How an antibody fragment fits the acetolactate synthase small subunit

A lone tryptophan, the last residue of the target chain, lies beside a surface of strands, loops and helix where leucine and valine mingle with charged side chains. The target is the acetolactate synthase small subunit from Gammaproteobacteria, and the binder is an antibody Fv. All structures and binding effects described here are computed, not measured.

Target sequence: MRRILSVLLENESGALSRVIGLFSQRGYNIESLTVAPTDDPTLSRMTIQTVGDEKVLEQIEKQLHKLVDVLRVSELGQGAHVRGKSCW

Starting design: VH: EVQLVESGGSVVQPGRALRLSCAASGITFSDYPMYWVRQAPGKGLEWLGVIYDDGSTTYYADSVKGRFTISRDNSKNTLYLQMNSLRIEDTAVYYCAKDVPDEGEFKGGMDVWGQGTTVTVSS VL: QSVLTQPRSVSGSPGQSVTISCTGTSSNRALRLGASWYQQHPGKAPKFMIYDNSKRPSGVPDRFSGSKSGNTASLIISGLQAEDEADYYCSSAISKKIVVFGGGTQLTVL

Modelled complex:
């Protein structure tokens, strides 16, 4: 099942690489990944689309939250109707 | 009820070492980052450092980096502060504190504090 | 100098409201992750009063409130009572690697 994570992280050298490295090392799926600035230039927002069940997502959130550069991890609500990048 | 109880404070000479303990009860200790904070007589609060819940990730204030080591034993629900090369300016009440539950959002708040243990460094 | 600046002292009469300020700068990033507030009576450990700018832990009276605007966090105490006489510290995490405290504010209830 496709899930969307919103990650608030430090805008520091290597922060993005450590997040991607976590997914790669653990074999977690990345279907898409975008990074956008926030109003605070020291913080970036990463949106990760992944595939997994509830247990896999909890693992991903837990592991991401252990990273020193990661300040917030939340799953974006996919309302049953359309606020995501794909409608169904 | 969550409780933190510090112990090990004493009067020591400069250059000596001392280890403080902080015993936790009423929580799943291994779920929470833990902090050390001190307060010199008549002064404000000074953050000393943090140890994260896995026991391997630590960070320190510059004032104590290289001299103090934070550790924890999650099987004993105990936090430690090893203080080496003590100086007169390390004289303070030492508190341990628990990180507030963050629910996936880091806050850095200290929701439960111990009563403190007093360290006096004098010649 | 403290990274977070608080007034040395404030005072008020019973029943009044007082506000304690806590100011960082944009260059020190001290308040970007939210502010916490602690109350400390003489000889006692600090008590957690406000976190994430405005959230109140269980057991803290609702006459204590908090806010943040720009680089300034505020603790507001309404309906001031004699037992509110204490020192108040603001605090914030600059990152997961470092937390800072303000210098503290002595509140006197006249």
């Amino acid at each position: 099942m496709r899930r969307i994570l919103s990650v608030l992280l430090e805008n520091e050298s290597g922060a993005l690489s450590r997040v991607i490295g976590l997914f790669s090392q653990r074999g977690y799926n990345i279907e898409s990944l975008t990074v956008a600035p926030t109003d605070d230039p020291t913080l970036s927002r990463m949106t990760i689309q992944t595939v997994g069940d509830e247990k896999v997502l909890e693992q991903i959130e837990k592991q991401l939250h252990k990273l020193v550069d990661v300040l917030r991890v939340s799953e974006l609500g996919q309302g049953a109707h359309v606020r995501g990048k794909s409608c169904w | 009820e969550v409780q933190l109880v510090e112990s090990g404070g004493s009067v020591v000479q400069p250059g000596r070492a001392l280890r403080l303990s902080c015993a936790a009860s009423g929580i799943t200790f291994s779920d929470y980052p833990m902090y050390w904070v001190r307060q010199a007589p008549g002064k404000g609060l000074e953050w000393l450092g943090v140890i994260y819940d896995d026991g391997s990730t630590t960070y320190y204030a510059d004032s104590v980096k290289g001299r103090f080591t934070i550790s924890r034993d999650n099987s004993k629900n105990t936090l430690y502060l090893q203080m080496n090369s003590l100086r007169i300016e390390d004289t303070a009440v030492y508190y341990c504190a628990k990180d507030v539950p963050d629910e996936g959002e880091f806050k850095g708040g200290m929701d439960v504090w111990g009563q403190g243990t007093t360290v006096t460094v004098s010649s | 100098q403290s990274v977070l600046t608080q007034p040395r002292s404030v005072s008020g009469s019973p029943g009044q409201s007082v506000t304690i300020s806590c100011t960082g700068t944009s260059s020190n990033r001290a308040l970007r992750l939210g502010a916490s507030w602690y109350q400390q009576h003489p000889g006692k450990a600090p008590k957690f009063m406000i976190y994430d700018n405005s959230k109140r832990p269980s057991g803290v009276p609702d006459r204590f409130s908090g806010s943040k605007s720009g680089n300034t966090a505020s603790l507001i105490i309404s309906g001031l009572q004699a037992e509110d006489e204490a020192d108040y510290y603001c605090s914030s995490a600059i990152s997961k690697k470092i937390v800072v405290f303000g210098g503290g504010t002595q509140l006197t209830v006249l």

HC and LC denote the binder's heavy and light chains, each numbered sequentially. Every step edits the working design, the best so far, which is initially the starting design.

Step 1. Phenylalanine goes in place of HC Tyr59, tyrosine of HC Phe106, leucine of LC Arg32 and tyrosine of LC Leu33. For this binder, the combination is predicted to hinder binding greatly. Originally, Tyr59 rests on target Val68, Phe106 and Leu33 lie against target Leu71, and Arg32 forms a salt bridge with target Glu10. The variant has no reliable pose, and no single edit can be blamed.

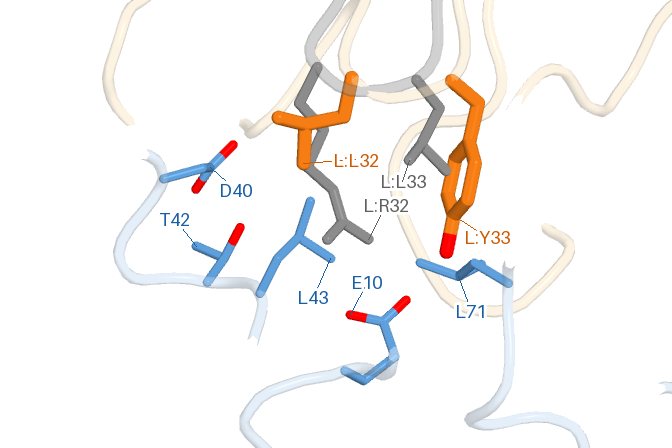
Leucine at LC 32 and tyrosine at LC 33 are overlaid on the earlier pose near target Glu10, Thr42 and Leu71, with old side chains gray, new ones orange and target residues blue. Dashes in these pictures mark polar contacts in a single prediction; some don't hold up in repeat predictions, and the text doesn't count them.

Step 2. Arginine goes in place of HC Tyr59, threonine of HC Asp102, lysine of HC Gly104 and tyrosine of LC Leu33. This mutant is predicted to bind far less avidly than the working design. Asp102 and Gly104, in CDR-H3, only graze the target, at His65 and Leu71 to Val73 respectively. The variant cannot be placed with confidence, leaving the cause unresolved.

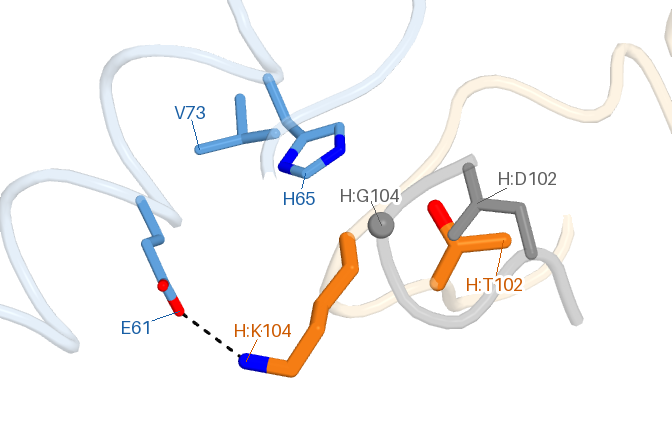
Lysine at HC 104 and threonine at HC 102 are shown with target Glu61, His65 and Val73.

Step 3. Glycine in place of LC Lys97, in CDR-L3, is expected to lower affinity. Lysine leans on target Val68, whereas glycine makes no lasting contact and the binder shifts. Lysine's hydrocarbon stem probably provides useful nonpolar cover.

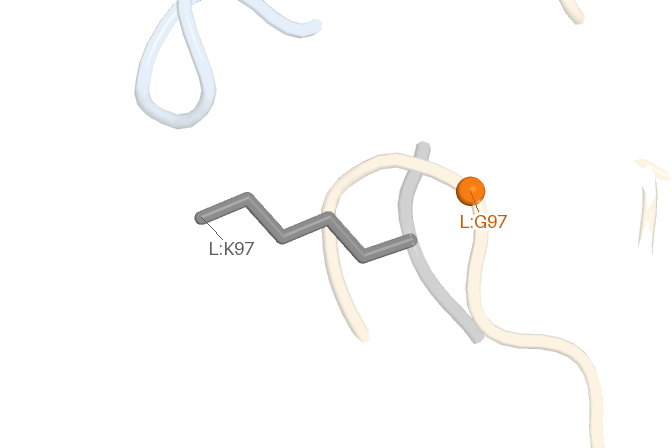
Glycine replaces LC Lys97, with the old binder overlaid on the new pose and no target residue near enough to draw.

Step 4. Arginine in place of LC Lys96 appears, in the model, to impair binding. This CDR-L3 lysine hydrogen-bonds to the backbone of target His65, Leu67 and Val70 and lies against Val68 and Leu71. Arginine keeps the charge but yields no dependable pose. A compact ammonium group probably fits among these backbone oxygens better than a broad, flat guanidinium.

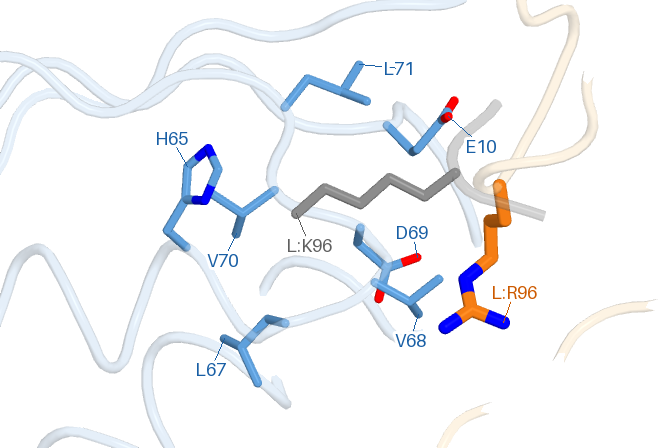
Arginine at LC 96 is overlaid on the earlier pose beside target His65, Leu67 and Val70.

Step 5. For this binder, valine in place of LC Ala30 is predicted to be roughly binding-neutral. The pose moves, but neither side chain at this CDR-L1 position holds a contact with the target. Alanine stays.

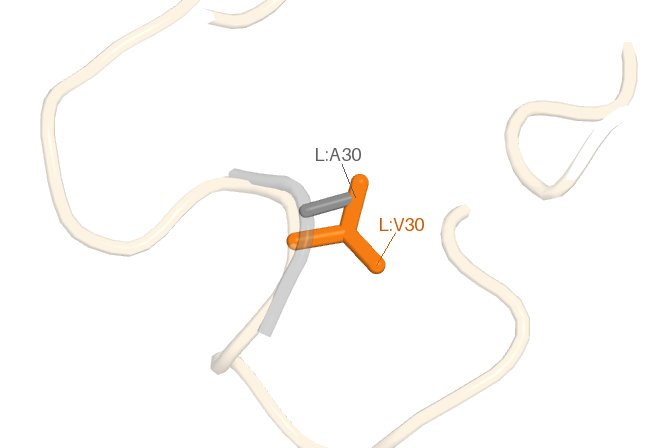
Valine replaces LC Ala30, with the old binder overlaid on the new pose and no target residue within drawing range.

Step 6. The mutant with lysine in place of LC Arg32 is predicted to bind less avidly than the working design. From CDR-L1, arginine both pairs with target Glu10 and hydrogen-bonds to Thr42. With lysine the pose is uncertain. Charge alone seems insufficient, perhaps because serving both partners takes arginine's reach and multiple hydrogen-bond donors.

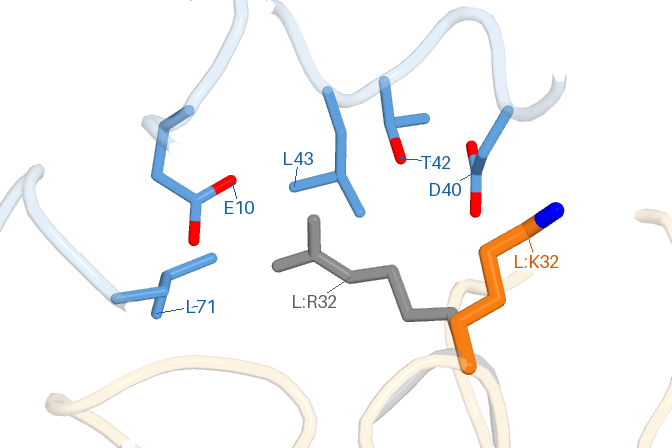
Lysine at LC 32 is overlaid on the earlier pose near target Glu10, Asp40 and Thr42.

Step 7. Asparagine in place of HC Gly104 is expected to raise affinity. Glycine only brushes the target. Asparagine, in a shifted pose, settles against target His65 and Val73 and forms a backbone-to-backbone hydrogen bond with Val73. The side chain may fill a gap while steadying the loop against the target strand. This variant becomes the working design.

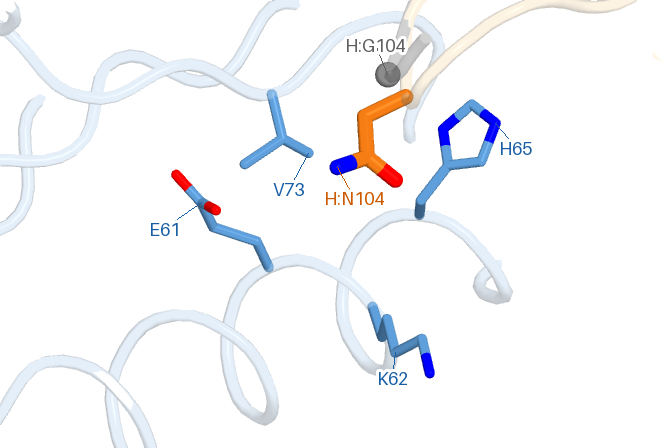
Asparagine replaces HC Gly104 near target Glu61, His65 and Val73.

Step 8. Aspartate goes in place of HC Tyr59, lysine of HC Asn104, glycine of HC Glu105 and phenylalanine of LC Arg32. Together they appear to impair modelled binding severely. The replaced residues touch target Val68, His65, Val73, Arg72, Glu10 and Thr42, so much of the interface changes at once. No credible pose remains to separate the effects.

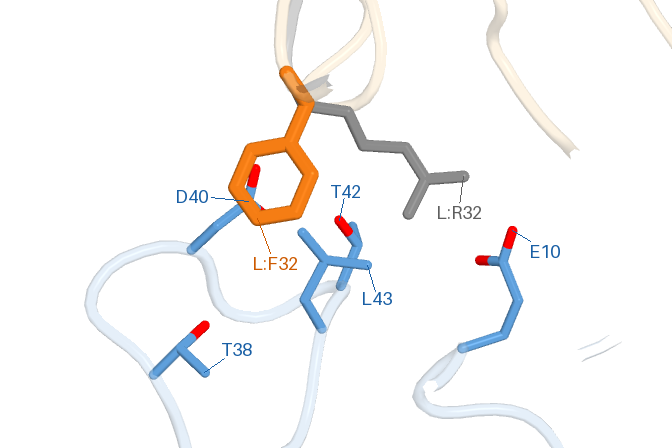
Phenylalanine at LC 32 is overlaid on the earlier pose near target Glu10, Thr42 and Leu43.

Step 9. For this binder, threonine in place of LC Arg29 is predicted to hinder binding greatly. This CDR-L1 arginine, salt-bridged to target Glu12 in the starting design, now simply rests on target Thr42. Threonine gives no trustworthy pose. One lost contact hardly explains so large an effect, though length and positive charge may matter beside this acidic region.

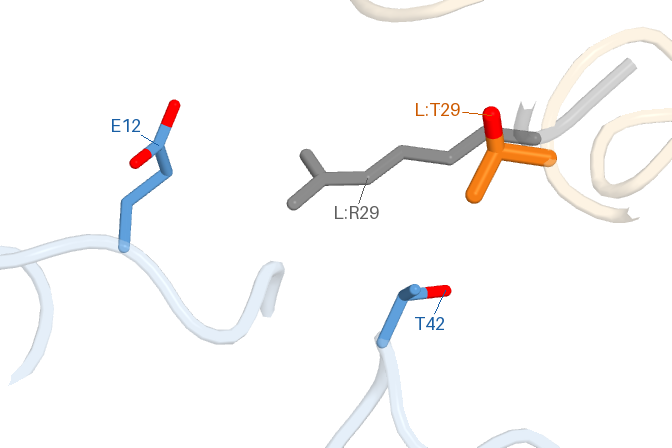
Threonine replaces LC Arg29 near target Glu12 and Thr42.

Step 10. The mutant with serine in place of HC Glu105 is predicted to bind about as avidly as the working design. Glutamate lies against target Arg72. Serine instead hydrogen-bonds to Arg72 and adds a backbone hydrogen bond to target His65. The exchange seems even, suggesting that negative charge is dispensable here. The edit is not kept.

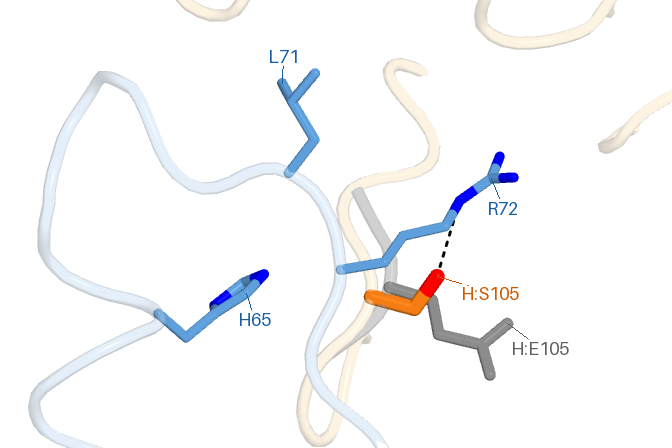
Serine replaces HC Glu105 beside target His65, Leu71 and Arg72.

Step 11. Serine goes in place of HC Asp102, leucine of HC Phe106, lysine of LC Arg32 and aspartate of LC Leu33. The set is expected to lower affinity sharply. Asp102 hydrogen-bonds to target His65 in the working design, while the variant has no settled pose. Lysine at LC 32 is already unfavorable alone, and a charge beside nonpolar target Leu71 may add to the cost.

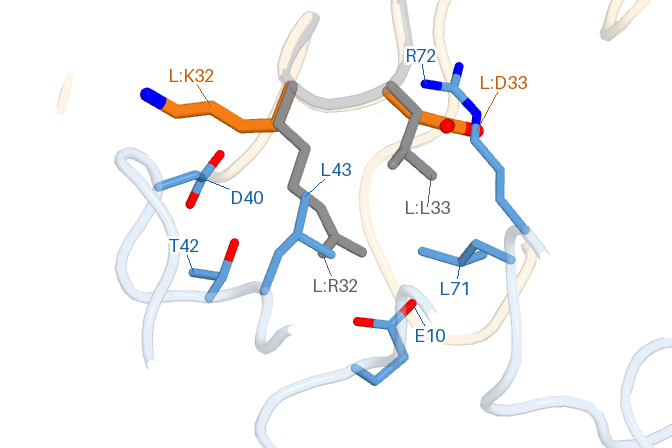
Lysine at LC 32 and aspartate at LC 33 are overlaid on the earlier pose near target Glu10, Leu43 and Leu71.

Step 12. Proline in place of HC Phe106 appears to impair modelled binding severely. Phenylalanine covers target Leu71 and hydrogen-bonds to it, backbone to backbone. Proline, which has neither an aromatic ring nor an amide hydrogen, touches target Arg72 instead. As the binder moves, HC Tyr59 leaves target Val68, and HC Asn104 loses target His65 and its bond to Val73. A new salt bridge from HC Asp54 to target Lys62 does not compensate.

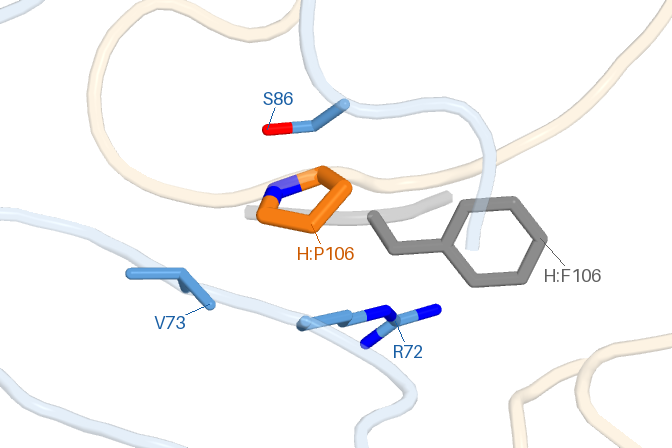
Proline replaces HC Phe106 near target Arg72 and Val73, with the old binder overlaid on the new pose.

Step 13. For this binder, arginine in place of HC Tyr59, in CDR-H2, is predicted to hinder binding greatly. Tyrosine rests on target Val68, but arginine finds no steady partner and the pose changes. A flexible, charged side chain probably suits this nonpolar spot poorly.

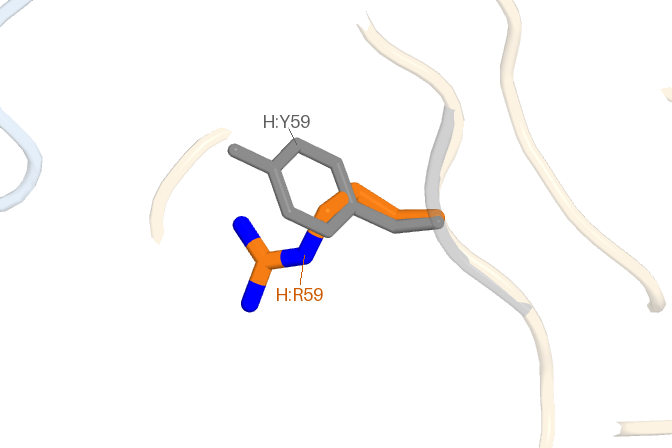
Arginine replaces HC Tyr59, with the old binder overlaid on the new pose and no target residue close enough to show.

Step 14. The mutant with leucine in place of HC Phe106 is predicted to bind far less avidly than the working design. Both contacts with target Leu71 vanish, and leucine merely skims Arg72. The displaced binder also loses the packing of HC Tyr59 on target Val68 and HC Asn104 on target His65. Leucine is hydrophobic and retains the amide hydrogen, so phenylalanine's size and flat shape are probably what hold the loop in position.

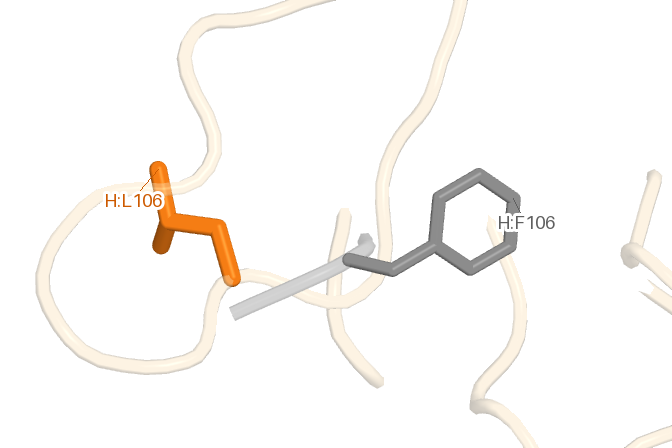
Leucine replaces HC Phe106, with the old binder overlaid on the new pose and no target residue near enough to appear.

Step 15. Glycine in place of LC Arg32 is expected to lower affinity sharply. No side chain remains to engage target Glu10 or Thr42, and no convincing pose emerges. The penalty exceeds that of lysine, suggesting that a long cation preserves part of arginine's role.

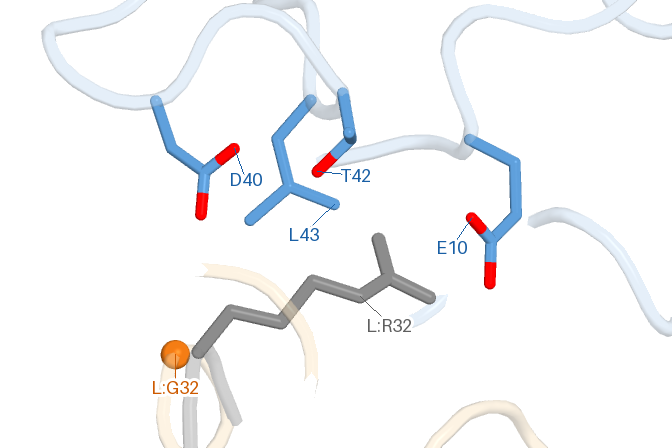
Glycine at LC 32 is overlaid on the earlier pose near target Glu10 and Thr42.

Step 16. Glutamate goes in place of HC Asp102, lysine of HC Glu105, tyrosine of HC Lys107 and lysine of LC Arg29. Together they appear to improve modelled binding greatly. Glu102 gives up the hydrogen bond to target His65 and lightly touches target Ala80, His81 and Val82. Tyr107 lies against target Arg72, where the old lysine made no steady contact; an aromatic face generally suits arginine's flat tip. Lys105 and Lys29 keep their predecessors' packing on target Arg72 and Thr42, respectively. Elsewhere, HC Phe106 gains a backbone hydrogen bond to target Arg72 and LC Lys96 packs against target His65, while HC Tyr59 leaves target Val68. No edit can be credited alone, and all four are kept.

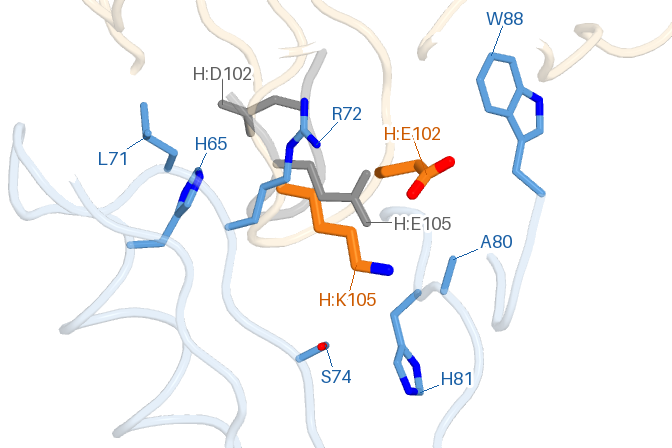
Lysine at HC 105 and glutamate at HC 102 are shown with target His65, Arg72, His81 and Trp88.

The best design thus combines the edits of steps 7 and 16. It has a confidently modelled interface and is predicted to bind far better than the starting design.

Final design: VH: EVQLVESGGSVVQPGRALRLSCAASGITFSDYPMYWVRQAPGKGLEWLGVIYDDGSTTYYADSVKGRFTISRDNSKNTLYLQMNSLRIEDTAVYYCAKDVPEENKFYGGMDVWGQGTTVTVSS VL: QSVLTQPRSVSGSPGQSVTISCTGTSSNKALRLGASWYQQHPGKAPKFMIYDNSKRPSGVPDRFSGSKSGNTASLIISGLQAEDEADYYCSSAISKKIVVFGGGTQLTVL

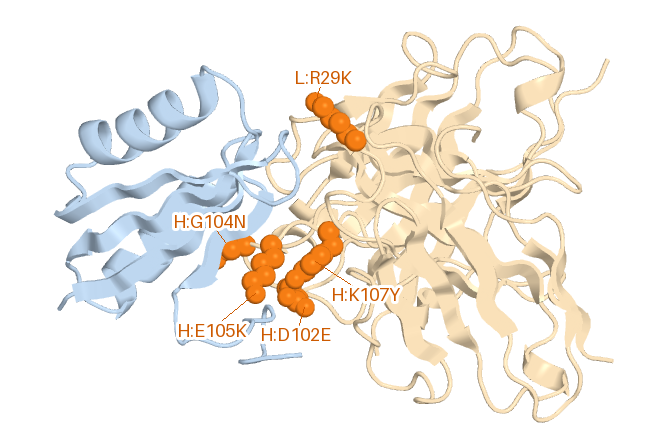
The final complex shows the target in pale blue, the binder in pale orange and the side chains that differ from the start as orange spheres.

Against this target, the predictions favor a binder that follows the strand from Leu71 to Val73 with backbone hydrogen bonds, using phenylalanine at HC 106 and asparagine at HC 104. LC Leu33 adds nonpolar cover for target Leu43 and Leu71. Target Arg72 is met by HC Lys105, HC Tyr107 and a salt bridge from LC Asp52. Toward the target's tail, HC Pro101 rests on Val82 and Trp88, and HC Tyr32 on Arg83, though neither binder position is varied.

The favored cations are specific: arginine at LC 32 for target Glu10 and Thr42, and lysine at LC 96 for the target backbone around His65 to Val70. Long side chains seem preferred at LC 29 and LC 97, against target Thr42 and Val68. The predictions argue against shortening these four side chains, swapping lysine and arginine at LC 32 or LC 96, or putting leucine or proline at HC 106. Arginine at HC 59 is also disfavored, although tyrosine there no longer packs on the target in the final design.